# A nanobody against the helix and strands of an ABM domain

A tyrosine projects from a helix toward neighbouring β-strands at the heart of this site, with small and hydrophobic residues on one side and charged ones on the other. It belongs to an ABM domain-containing protein from a Marinimicrobia bacterium, and the binder was a nanobody (VHH). None of these nanobodies was made or assayed, so every structure and binding effect here is a computed prediction.

Target sequence: MALANTPKPPYYAVIFTSQHTGKEKEEYGRTSAKMVDLANKQPGFLGVDSVRDESGKGITSVYWKDKESIDAWRNHPKHKKVKKRGRAIWYENYFLRIAKVEKDYGKI

Starting nanobody: QVQLVESGGGLVQAEGSLRLSCLVSGDITNMYLIGWYRQAPGKQREFVARIDFFGLIDYADSVRGRFTISKDNSKKTLYLQMGSLQPEDTAVYYCRLYSGDEYWGQGTQVTVSS

The two are predicted to dock like this:
Amino acid sequence: MALANTPKPPYYAVIFTSQHTGKEKEEYGRTSAKMVDLANKQPGFLGVDSVRDESGKGITSVYWKDKESIDAWRNHPKHKKVKKRGRAIWYENYFLRIAKVEKDYGKI
Amino acid sequence: QVQLVESGGGLVQAEGSLRLSCLVSGDITNMYLIGWYRQAPGKQREFVARIDFFGLIDYADSVRGRFTISKDNSKKTLYLQMGSLQPEDTAVYYCRLYSGDEYWGQGTQVTVSS
């Protein structure tokens, strides 16, 4: 579970904050794993960082080459179906932010 | 060639503590869902605790408040800190990983004496 290792900016970050309901935790785990695997195979996918605490509050940042890649992923049929279930069952609250990363630095 | 090797089992008195470890080795890119299961003699294997890719933790009701699951991604190691152990916790404890395929460790024996 290494930190995401993104190329030099610019690129985009899709930041998903959420509160998990605590419902269907095993099914959520299996489904989310399949979605991360699918996203990893999409054109323009650059990486992902994610954490969730014991209360179910979480932050997931997915990194993409460009906005076109984000749009393609948003409209992917399998992802759309999973998002519908997330809204109905898994997330009490959630918010999504799309940001352009213009600079980065650090130790990976 | 993914392998899961449990360690840290042994004999402990009731109300005692143990810390189990599960080392994940081999060519693995993502540890999507990882957890602990246990099997007492003559019983079915039962869920103990798990962590998913996003960090959501779940516990079986029988261990909630007494056991703590954690992982160290840099060491590719899953832990189970077991406290307030009772004879009913006696079992072989198994590590389980889902990473596209399902993997199980060989198990480590935990025996709690009264």
């Amino acid at each position: 579970m290494a930190l995401a290792n993104t190329p030099k900016p610019p690129y985009y970050a899709v930041i998903f904050t959420s509160q998990h309901t605590g419902k269907e935790k095993e099914e959520y785990g299996r489904t989310s794993a399949k979605m991360v695997d699918l996203a990893n195979k999409q054109p323009g996918f650059l990486g992902v960082d994610s954490v969730r605490d014991e209360s179910g509050k979480g932050i997931t940042s997915v990194y993409w080459k460009d906005k076109e890649s984000i749009d393609a992923w948003r409209n992917h049929p399998k992802h759309k179906k999973v998002k519908k279930r997330g809204r109905a069952i898994w997330y009490e609250n959630y918010f999504l932010r799309i940001a352009k990363v213009e600079k980065d630095y650090g130790k990976i | 060639q993914v392998q899961l090797v449990e360690s840290g089992g042994g004999l402990v008195q009731a109300e005692g503590s143990l810390r189990l470890s599960c080392l994940v080795s081999g060519d693995i890119t993502n540890m999507y869902l990882i957890g602990w299961y246990r099997q007492a003699p003559g019983k079915q294997r039962e869920f103990v605790a798990r962590i998913d890719f996003f960090g959501l933790i779940d516990y079986a009701d029988s261990v909630r408040g007494r056991f703590t699951i954690s992982k160290d991604n840099s060491k590719k190691t899953l832990y189970l800190q077991m406290g307030s152990l009772q004879p009913e916790d006696t079992a072989v404890y198994y590590c389980r990983l889902y990473s596209g395929d399902e993997y199980w460790g060989q198990g480590t024996q935990v025996t709690v004496s009264s």

Residues are numbered sequentially along each chain, without an antibody numbering scheme. In the starting model, the binder's CDR2 reached across the helix bearing target Tyr28 to the strand around target Arg52, while CDR1 and CDR3 lay along the helix. In each round, a script made substitutions in the best design so far, and the variant was compared with that design.

## The strand edge and the helix face

In round 1, F54L gave a much poorer predicted binder. The binder's Phe54, in CDR2, had rested against target Tyr28, Ser32, Val36, Ser50 and Thr60, with a backbone-to-backbone hydrogen bond to target Arg52. The leucine variant could not be placed reliably on the target, which suggests that hydrophobicity alone was not enough here.

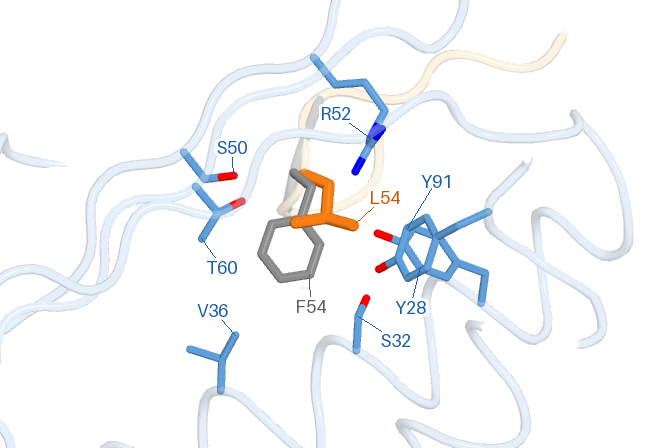
F54L overlaid on the earlier pose near target Tyr28, Ser50 and Arg52, with the old side chain gray, the new one orange and target residues blue. Here and below, any dashes link polar atoms that lie close in one sampled model; the text follows the consensus of the predictions, so the two can differ.

Round 2 tried L33P in CDR1, and the result was a far poorer predicted binder. The binder's Leu33 had covered target Gly29, where the lack of a side chain leaves the helix surface open. With proline, no dependable pose emerged. Its short ring may have failed to reach the helix or distorted the binder's backbone.

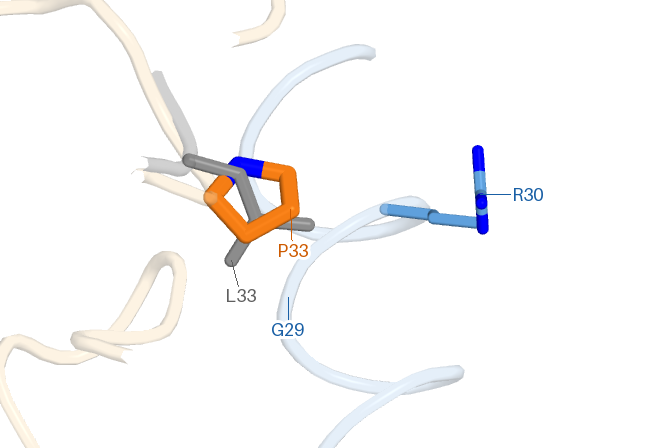
L33P overlaid on the earlier pose, with target Gly29 and Arg30.

L56W, in round 3, made a better predicted binder. The binder's Leu56, in CDR2, had sat among target His20, Lys25, Tyr28 and Arg52. Tryptophan kept these neighbours, extended to target Glu54 and Gly56, and hydrogen-bonded to the backbone of target Asp53 and Glu54. A broad ring with an NH donor plausibly suits a spot lined by long side chains and accessible backbone.

Elsewhere, binder Arg64 gained a salt bridge to target Glu54 and binder Tyr98 reached target Arg30. Binder Phe54 slipped away from target Val36 and Thr60, and binder Ile57 lost its backbone hydrogen bond to target Lys25. L56W was carried forward.

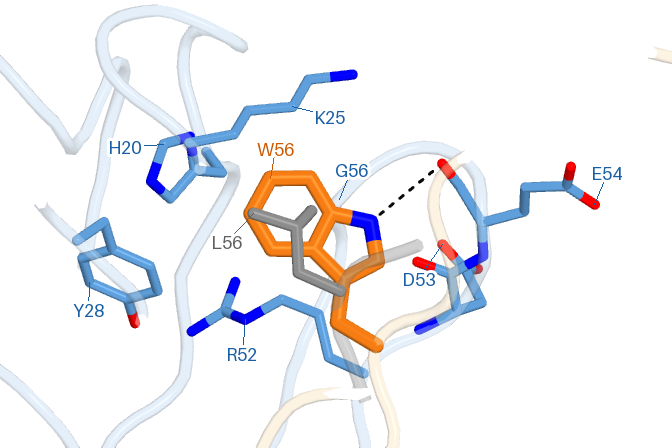
L56W among target His20, Lys25, Tyr28, Arg52, Asp53 and Glu54.

Round 4 combined F54L+G55S+Y98R and produced a much poorer predicted binder, whose position on the target was uncertain. Binder Phe54 had touched target Tyr28 and Ser32, binder Gly55 had grazed target Arg52, and Tyr98 in the binder's CDR3 had leaned on target Arg30 and Ala33. F54L had already been damaging alone, so the round said little about the other substitutions.

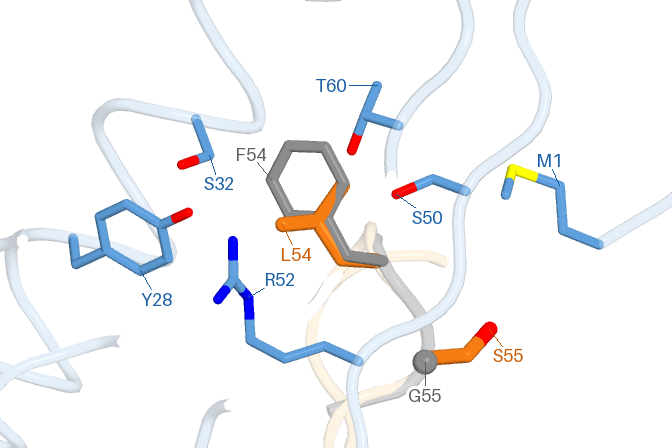
F54L and G55S overlaid on the earlier pose, near target Tyr28, Ser32 and Arg52.

## CDR2 and CDR1 along the helix

With F53P+I57Y+D58Y, all in CDR2, round 5 yielded a far poorer predicted binder. Binder Phe53 had occupied a hydrophobic patch of target Met1, Val36 and Val48. Binder Ile57 had only brushed target Glu54, and binder Asp58 had formed a salt bridge with target Lys25. The variant had no trustworthy pose. Losing the ring, losing the charge or stiffening the loop could each have contributed.

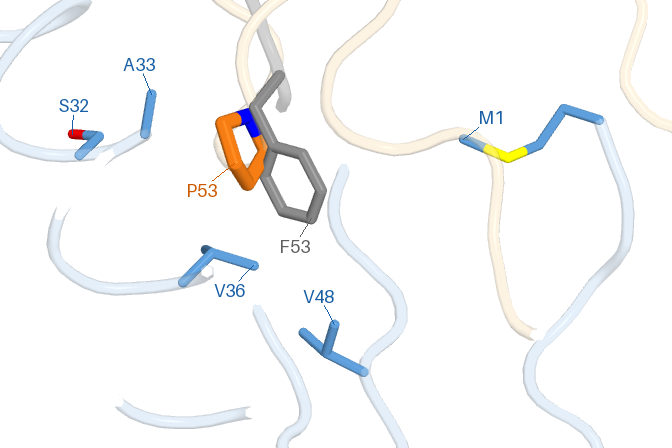
F53P beside target Met1, Val36 and Val48.

F53L, in round 6, was a poorer predicted binder. Leucine at binder position 53 still touched target Met1 but no longer reached Val36 or Val48. The larger phenyl ring was apparently better able to span the patch.

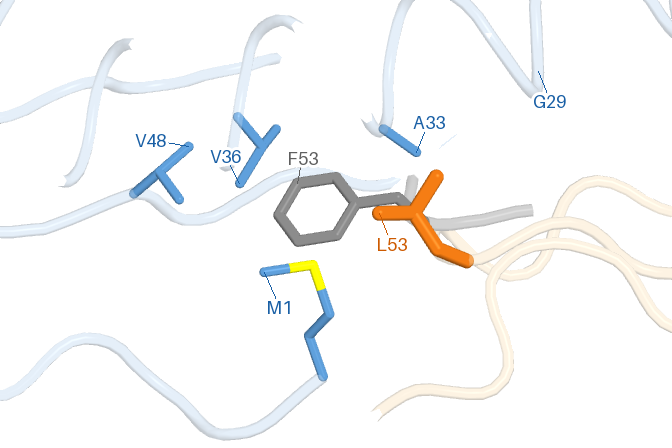
F53L with target Met1, Val36 and Val48.

The D52N variant of round 7 was a much poorer predicted binder. Asp52, in the binder's CDR2, had made only glancing contact with target Tyr28, yet the asparagine version could not be positioned with confidence. The contacts did not explain this. The carboxylate may have helped to shape the binder's own loop.

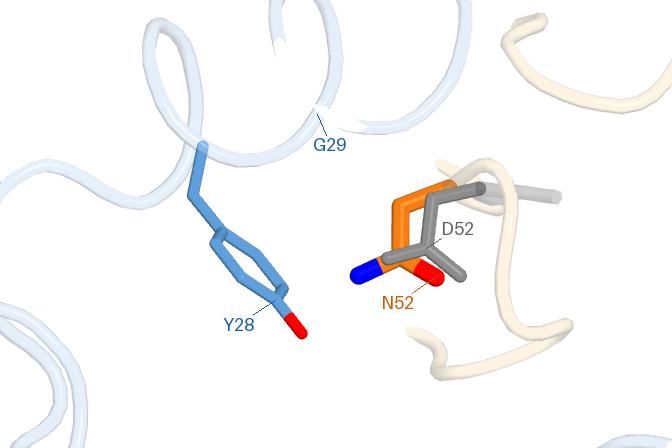
D52N overlaid on the earlier pose, next to target Tyr28 and Gly29.

Round 8 removed a hydroxyl from CDR1 with Y32F, giving a far poorer predicted binder. Binder Tyr32 had lain against target Ala33 and Val36. Phenylalanine kept Ala33 and exchanged Val36 for Asp37, while binder Trp56 lost its packing against target Glu54. Tyr32 had hydrogen-bonded to target Asp37 in the starting model, but that bond was already absent from the best design so far, so the size of the drop remained unexplained.

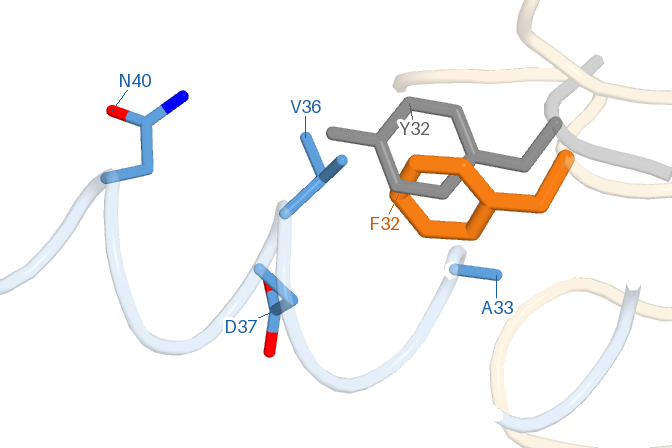
Y32F beside target Ala33, Val36 and Asp37.

In round 9, F53Y+F54Y+Y59E led to a much poorer predicted binder. No reliable pose remained to show what became of binder Phe53 on the hydrophobic patch or binder Phe54 beside target Tyr28. Binder Tyr59 had just grazed target Glu54. The added hydroxyls may have crowded the interface, or the new glutamate may have been repelled by that target acid, but the effects could not be separated.

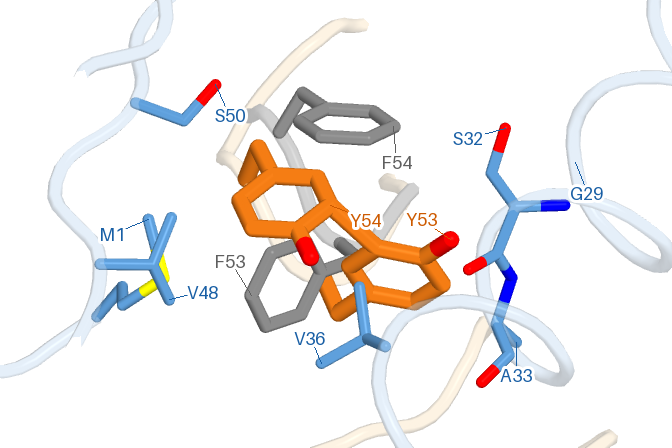
F53Y and F54Y overlaid on the earlier pose, near target Ser32, Val36, Val48 and Ser50.

## The charged rim and the hydrophobic patch

D58T made the round 10 design a poorer predicted binder. The binder's Asp58 had paired with target Lys25, which the neutral threonine scarcely reached. Salt bridges from binder Arg64 to target Glu54 and from binder Arg96 to target Glu26 also disappeared, as did the packing of binder Trp56 against target Glu54. Although binder Phe54 gained contact with target Arg52, the acid seemed to have steadied this charged rim.

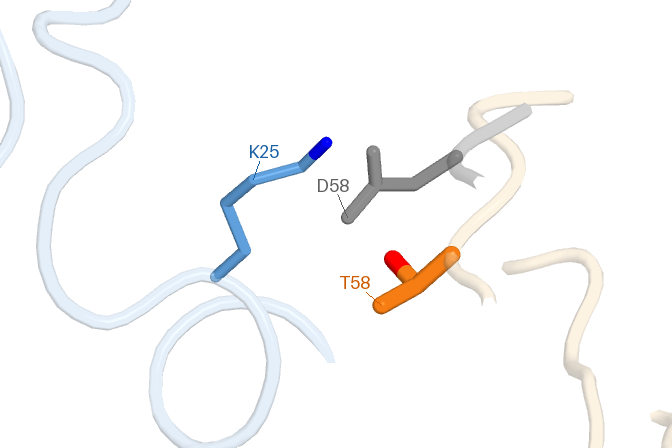
D58T facing target Lys25.

A far poorer predicted binder came from D52S+F53Y+Y98Q in round 11. The substitutions removed the binder's carboxylate near target Tyr28, brought a hydroxyl to the patch around target Val36, and took away the ring lying on target Arg30 and Ala33. The modelled placement became unreliable. Position 52 of the binder had been sensitive in round 7, but no single cause was isolated here.

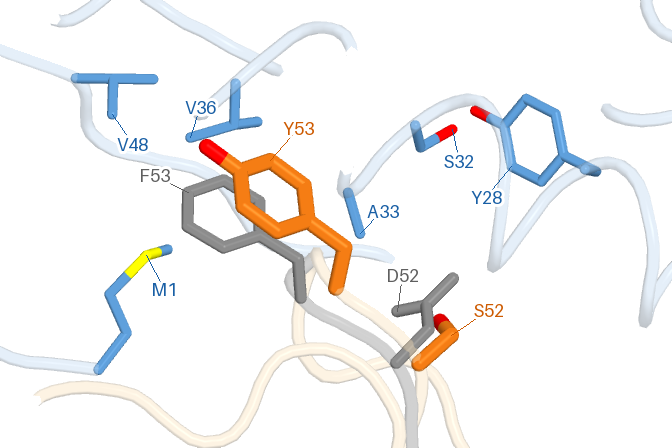
D52S and F53Y overlaid on the earlier pose, with target Met1, Tyr28, Val36 and Val48.

Round 12 tested Y32T, which was a poorer predicted binder. Threonine at binder position 32 lost target Val36 and kept only a light touch on Ala33. Binder Phe54 gained target Val36 but lost Tyr28 and its backbone bond to Arg52, and binder Trp56 lost its hydrogen bond to target Glu54. The change seemed to spread into CDR2. Threonine cost less than phenylalanine had, so side-chain size alone could not account for both results.

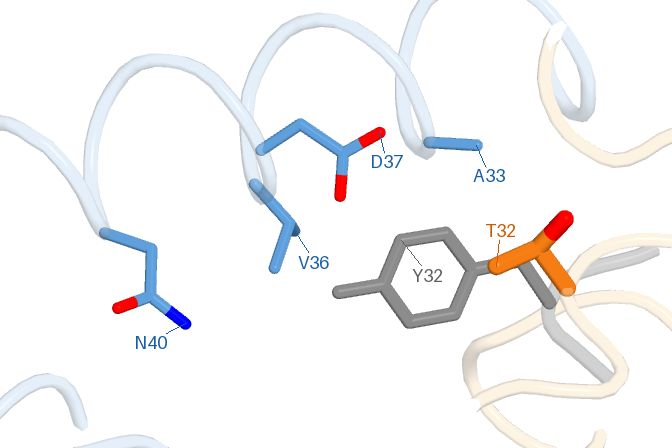
Y32T near target Ala33, Val36 and Asp37.

## Between the helix and the strands

In round 13, F54Q gave a better predicted binder. The binder's Phe54 had offered a nonpolar ring to target Tyr28 and Ser32. Glutamine kept the backbone bond to target Arg52, added hydrogen bonds to target Tyr28, Ser50 and Arg52, and lay along the strand from Ser50 through Val51 to Arg52. Its amide, both donor and acceptor, probably satisfied polar groups that neither phenylalanine nor leucine could.

Nearby, binder Leu33 moved from target Gly29 to Ala33, and binder Phe53 traded target Val48 for Ser32 and Ala33. Binder Trp56 gave up its hydrogen bond to target Glu54. F54Q joined L56W in the best design so far.

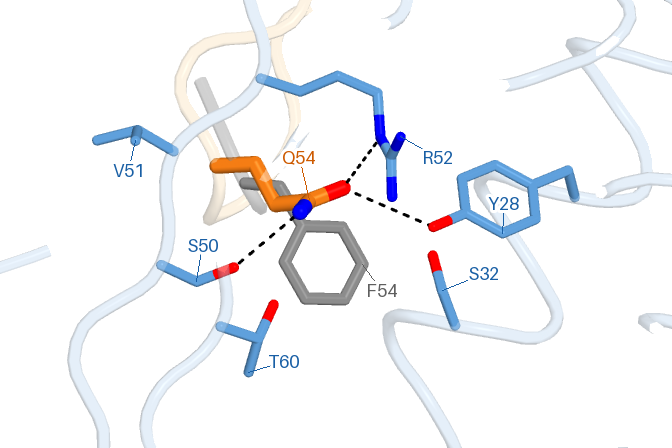
F54Q with target Tyr28, Ser50, Val51, Arg52 and Thr60.

M31F+I57L+Y98W, the round 14 combination, was a better predicted binder. Met31 in the binder's CDR1 had made no lasting contact, whereas phenylalanine settled against target Met1, Ala33, Val36, Asp37 and Val48. Binder Tyr32 withdrew from that stretch of helix. Binder Ile57 had grazed target Lys25, and leucine had no consistent partner. Binder Tyr98, by then touching target Ala33 and Lys34 and hydrogen-bonded to Asp37, gave way to a tryptophan lying against target Arg30 and Lys34.

Binder Leu33 also regained target Gly29, Trp56 again rested on target Glu54, and Arg96 formed a salt bridge with target Glu26. Fuller coverage of the hydrophobic patch and a broad ring against the basic side chains were both plausible gains, but no substitution could be credited alone. All three were kept.

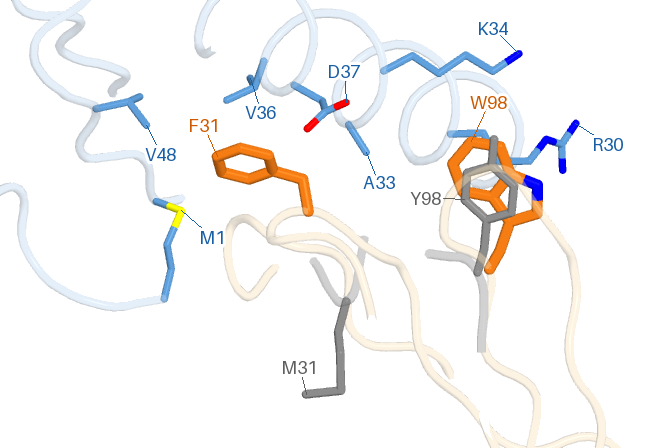
M31F and Y98W, with the old binder overlaid on the new pose, near target Met1, Arg30, Lys34, Val36 and Val48.

Round 15 introduced Q54I and returned a much poorer predicted binder, with no dependable pose. The binder's Gln54 had by now extended its hydrogen bonds to target Thr60. Isoleucine has no polar side-chain group and branches close to the backbone. Together with F54L, this suggested that branched aliphatic residues fitted badly here, where a flat ring was tolerated and an amide preferred.

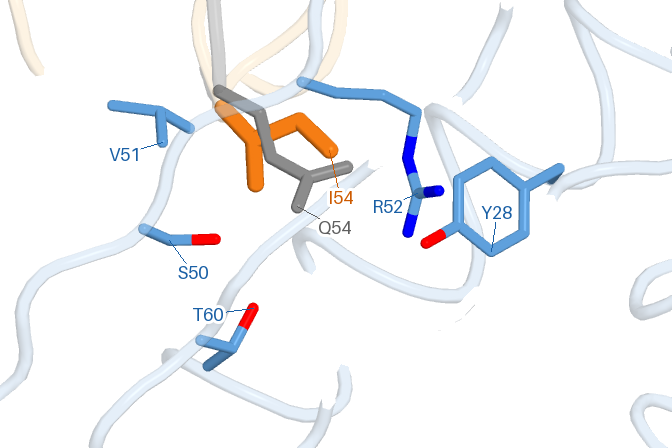
Q54I overlaid on the earlier pose, among target Tyr28, Ser50, Arg52 and Thr60.

## The helix face and its charged end

The L33H design in round 16 was a far poorer predicted binder. Binder Leu33 had covered target Gly29 and Arg30, and the histidine variant found no reliable placement. As with proline, a rigid ring may have been unable to follow the helix surface as leucine did.

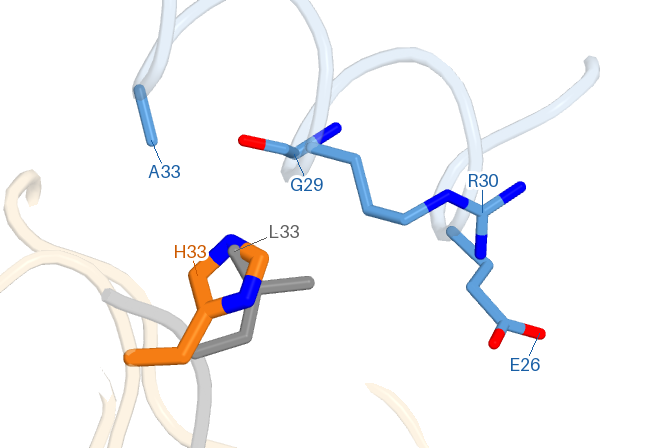
L33H near target Glu26, Gly29, Arg30 and Ala33.

W56L, a reversion in round 17, produced a much poorer predicted binder. Leucine at binder position 56 retained target Tyr28 and Arg52 but lost His20, Lys25, Glu54, Gly56 and the hydrogen bond to the Asp53 backbone. Binder Phe31 and Gln54 also shed contacts, and new ones from binder Leu33, Arg50 and Phe53 evidently did not compensate. This supported the reading from round 3 that tryptophan's reach and NH donor suited the spot.

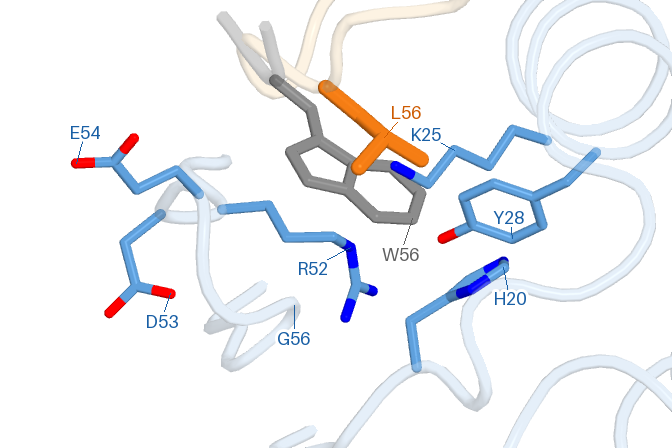
W56L among target His20, Lys25, Tyr28, Arg52 and Asp53.

In round 18, the charge reversal R50E made a far poorer predicted binder. Arg50, in the binder's CDR2, had formed a salt bridge with target Glu26. The variant could not be placed with confidence, probably because an attractive pair had become two facing acids.

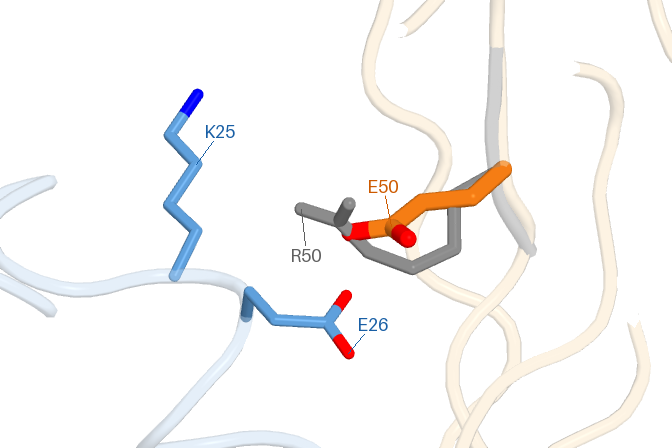
R50E overlaid on the earlier pose, with target Lys25 and Glu26.

Round 19 brought F53K+W56Y+D58G, a much poorer predicted binder. Binder Phe53 had rested on target Ser32, Ala33 and Val36, binder Trp56 had reached from target His20 to the Asp53 backbone, and binder Asp58 had paired with target Lys25. No trustworthy pose was found. A charge on a largely nonpolar surface, a smaller ring and a missing salt bridge were all possible causes.

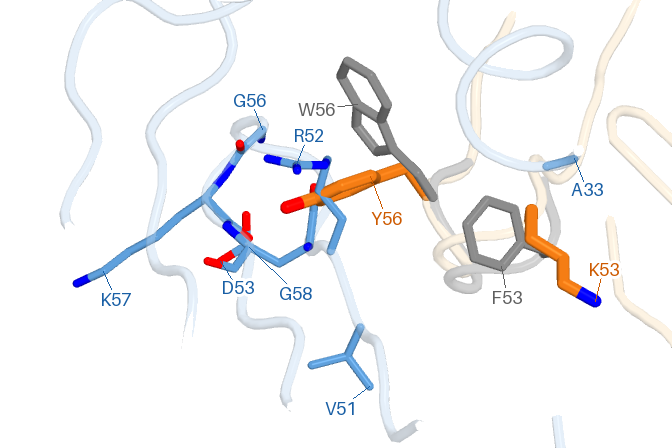
F53K and W56Y overlaid on the earlier pose, near target Ala33, Arg52, Asp53 and Gly56.

## The whole interface

The best design overall came from round 14 and carried M31F+F54Q+L56W+I57L+Y98W. It was a far better predicted binder than the starting nanobody, and its interface was modelled with confidence.

Final nanobody: QVQLVESGGGLVQAEGSLRLSCLVSGDITNFYLIGWYRQAPGKQREFVARIDFQGWLDYADSVRGRFTISKDNSKKTLYLQMGSLQPEDTAVYYCRLWSGDEYWGQGTQVTVSS

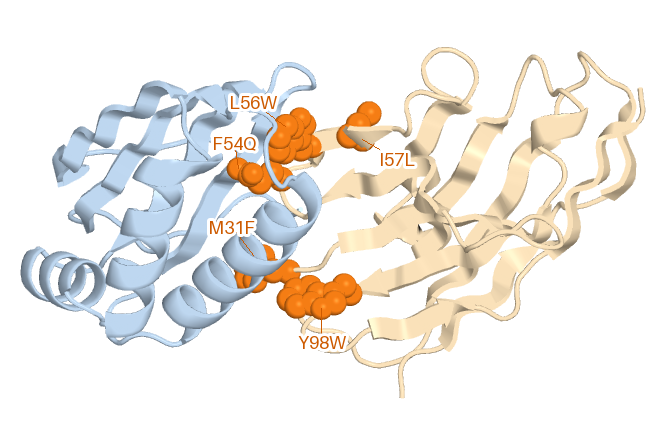
The final complex, with the target pale blue, the binder pale orange and the side chains that differ from the start as orange spheres.

The predictions favored an interface carried mainly by CDR2. At binder position 54 they preferred glutamine, hydrogen-bonding to target Tyr28, Ser50, Arg52 and Thr60. At binder position 56 they preferred tryptophan, spanning target His20, Lys25, Tyr28 and Arg52 and bonding to the backbone of Asp53.

Along the helix, they favored binder Phe53 over target Ala33 and Val36, and binder Leu33 over target Gly29. Binder Phe31 on the hydrophobic patch and Trp98 against target Arg30 and Lys34 were supported only as a group with Leu57. The rim called for complementary charges, with binder Arg50 opposite target Glu26 and binder Asp58 opposite target Lys25.

In the binder, the predictions argued against leucine or isoleucine at 54, leucine at 53 or 56, proline or histidine at 33, an acid at 50 and loss of the acid at 58. They also favored keeping binder Asp52 and Tyr32, whose replacements weakened predicted binding in ways their direct contacts did not fully explain.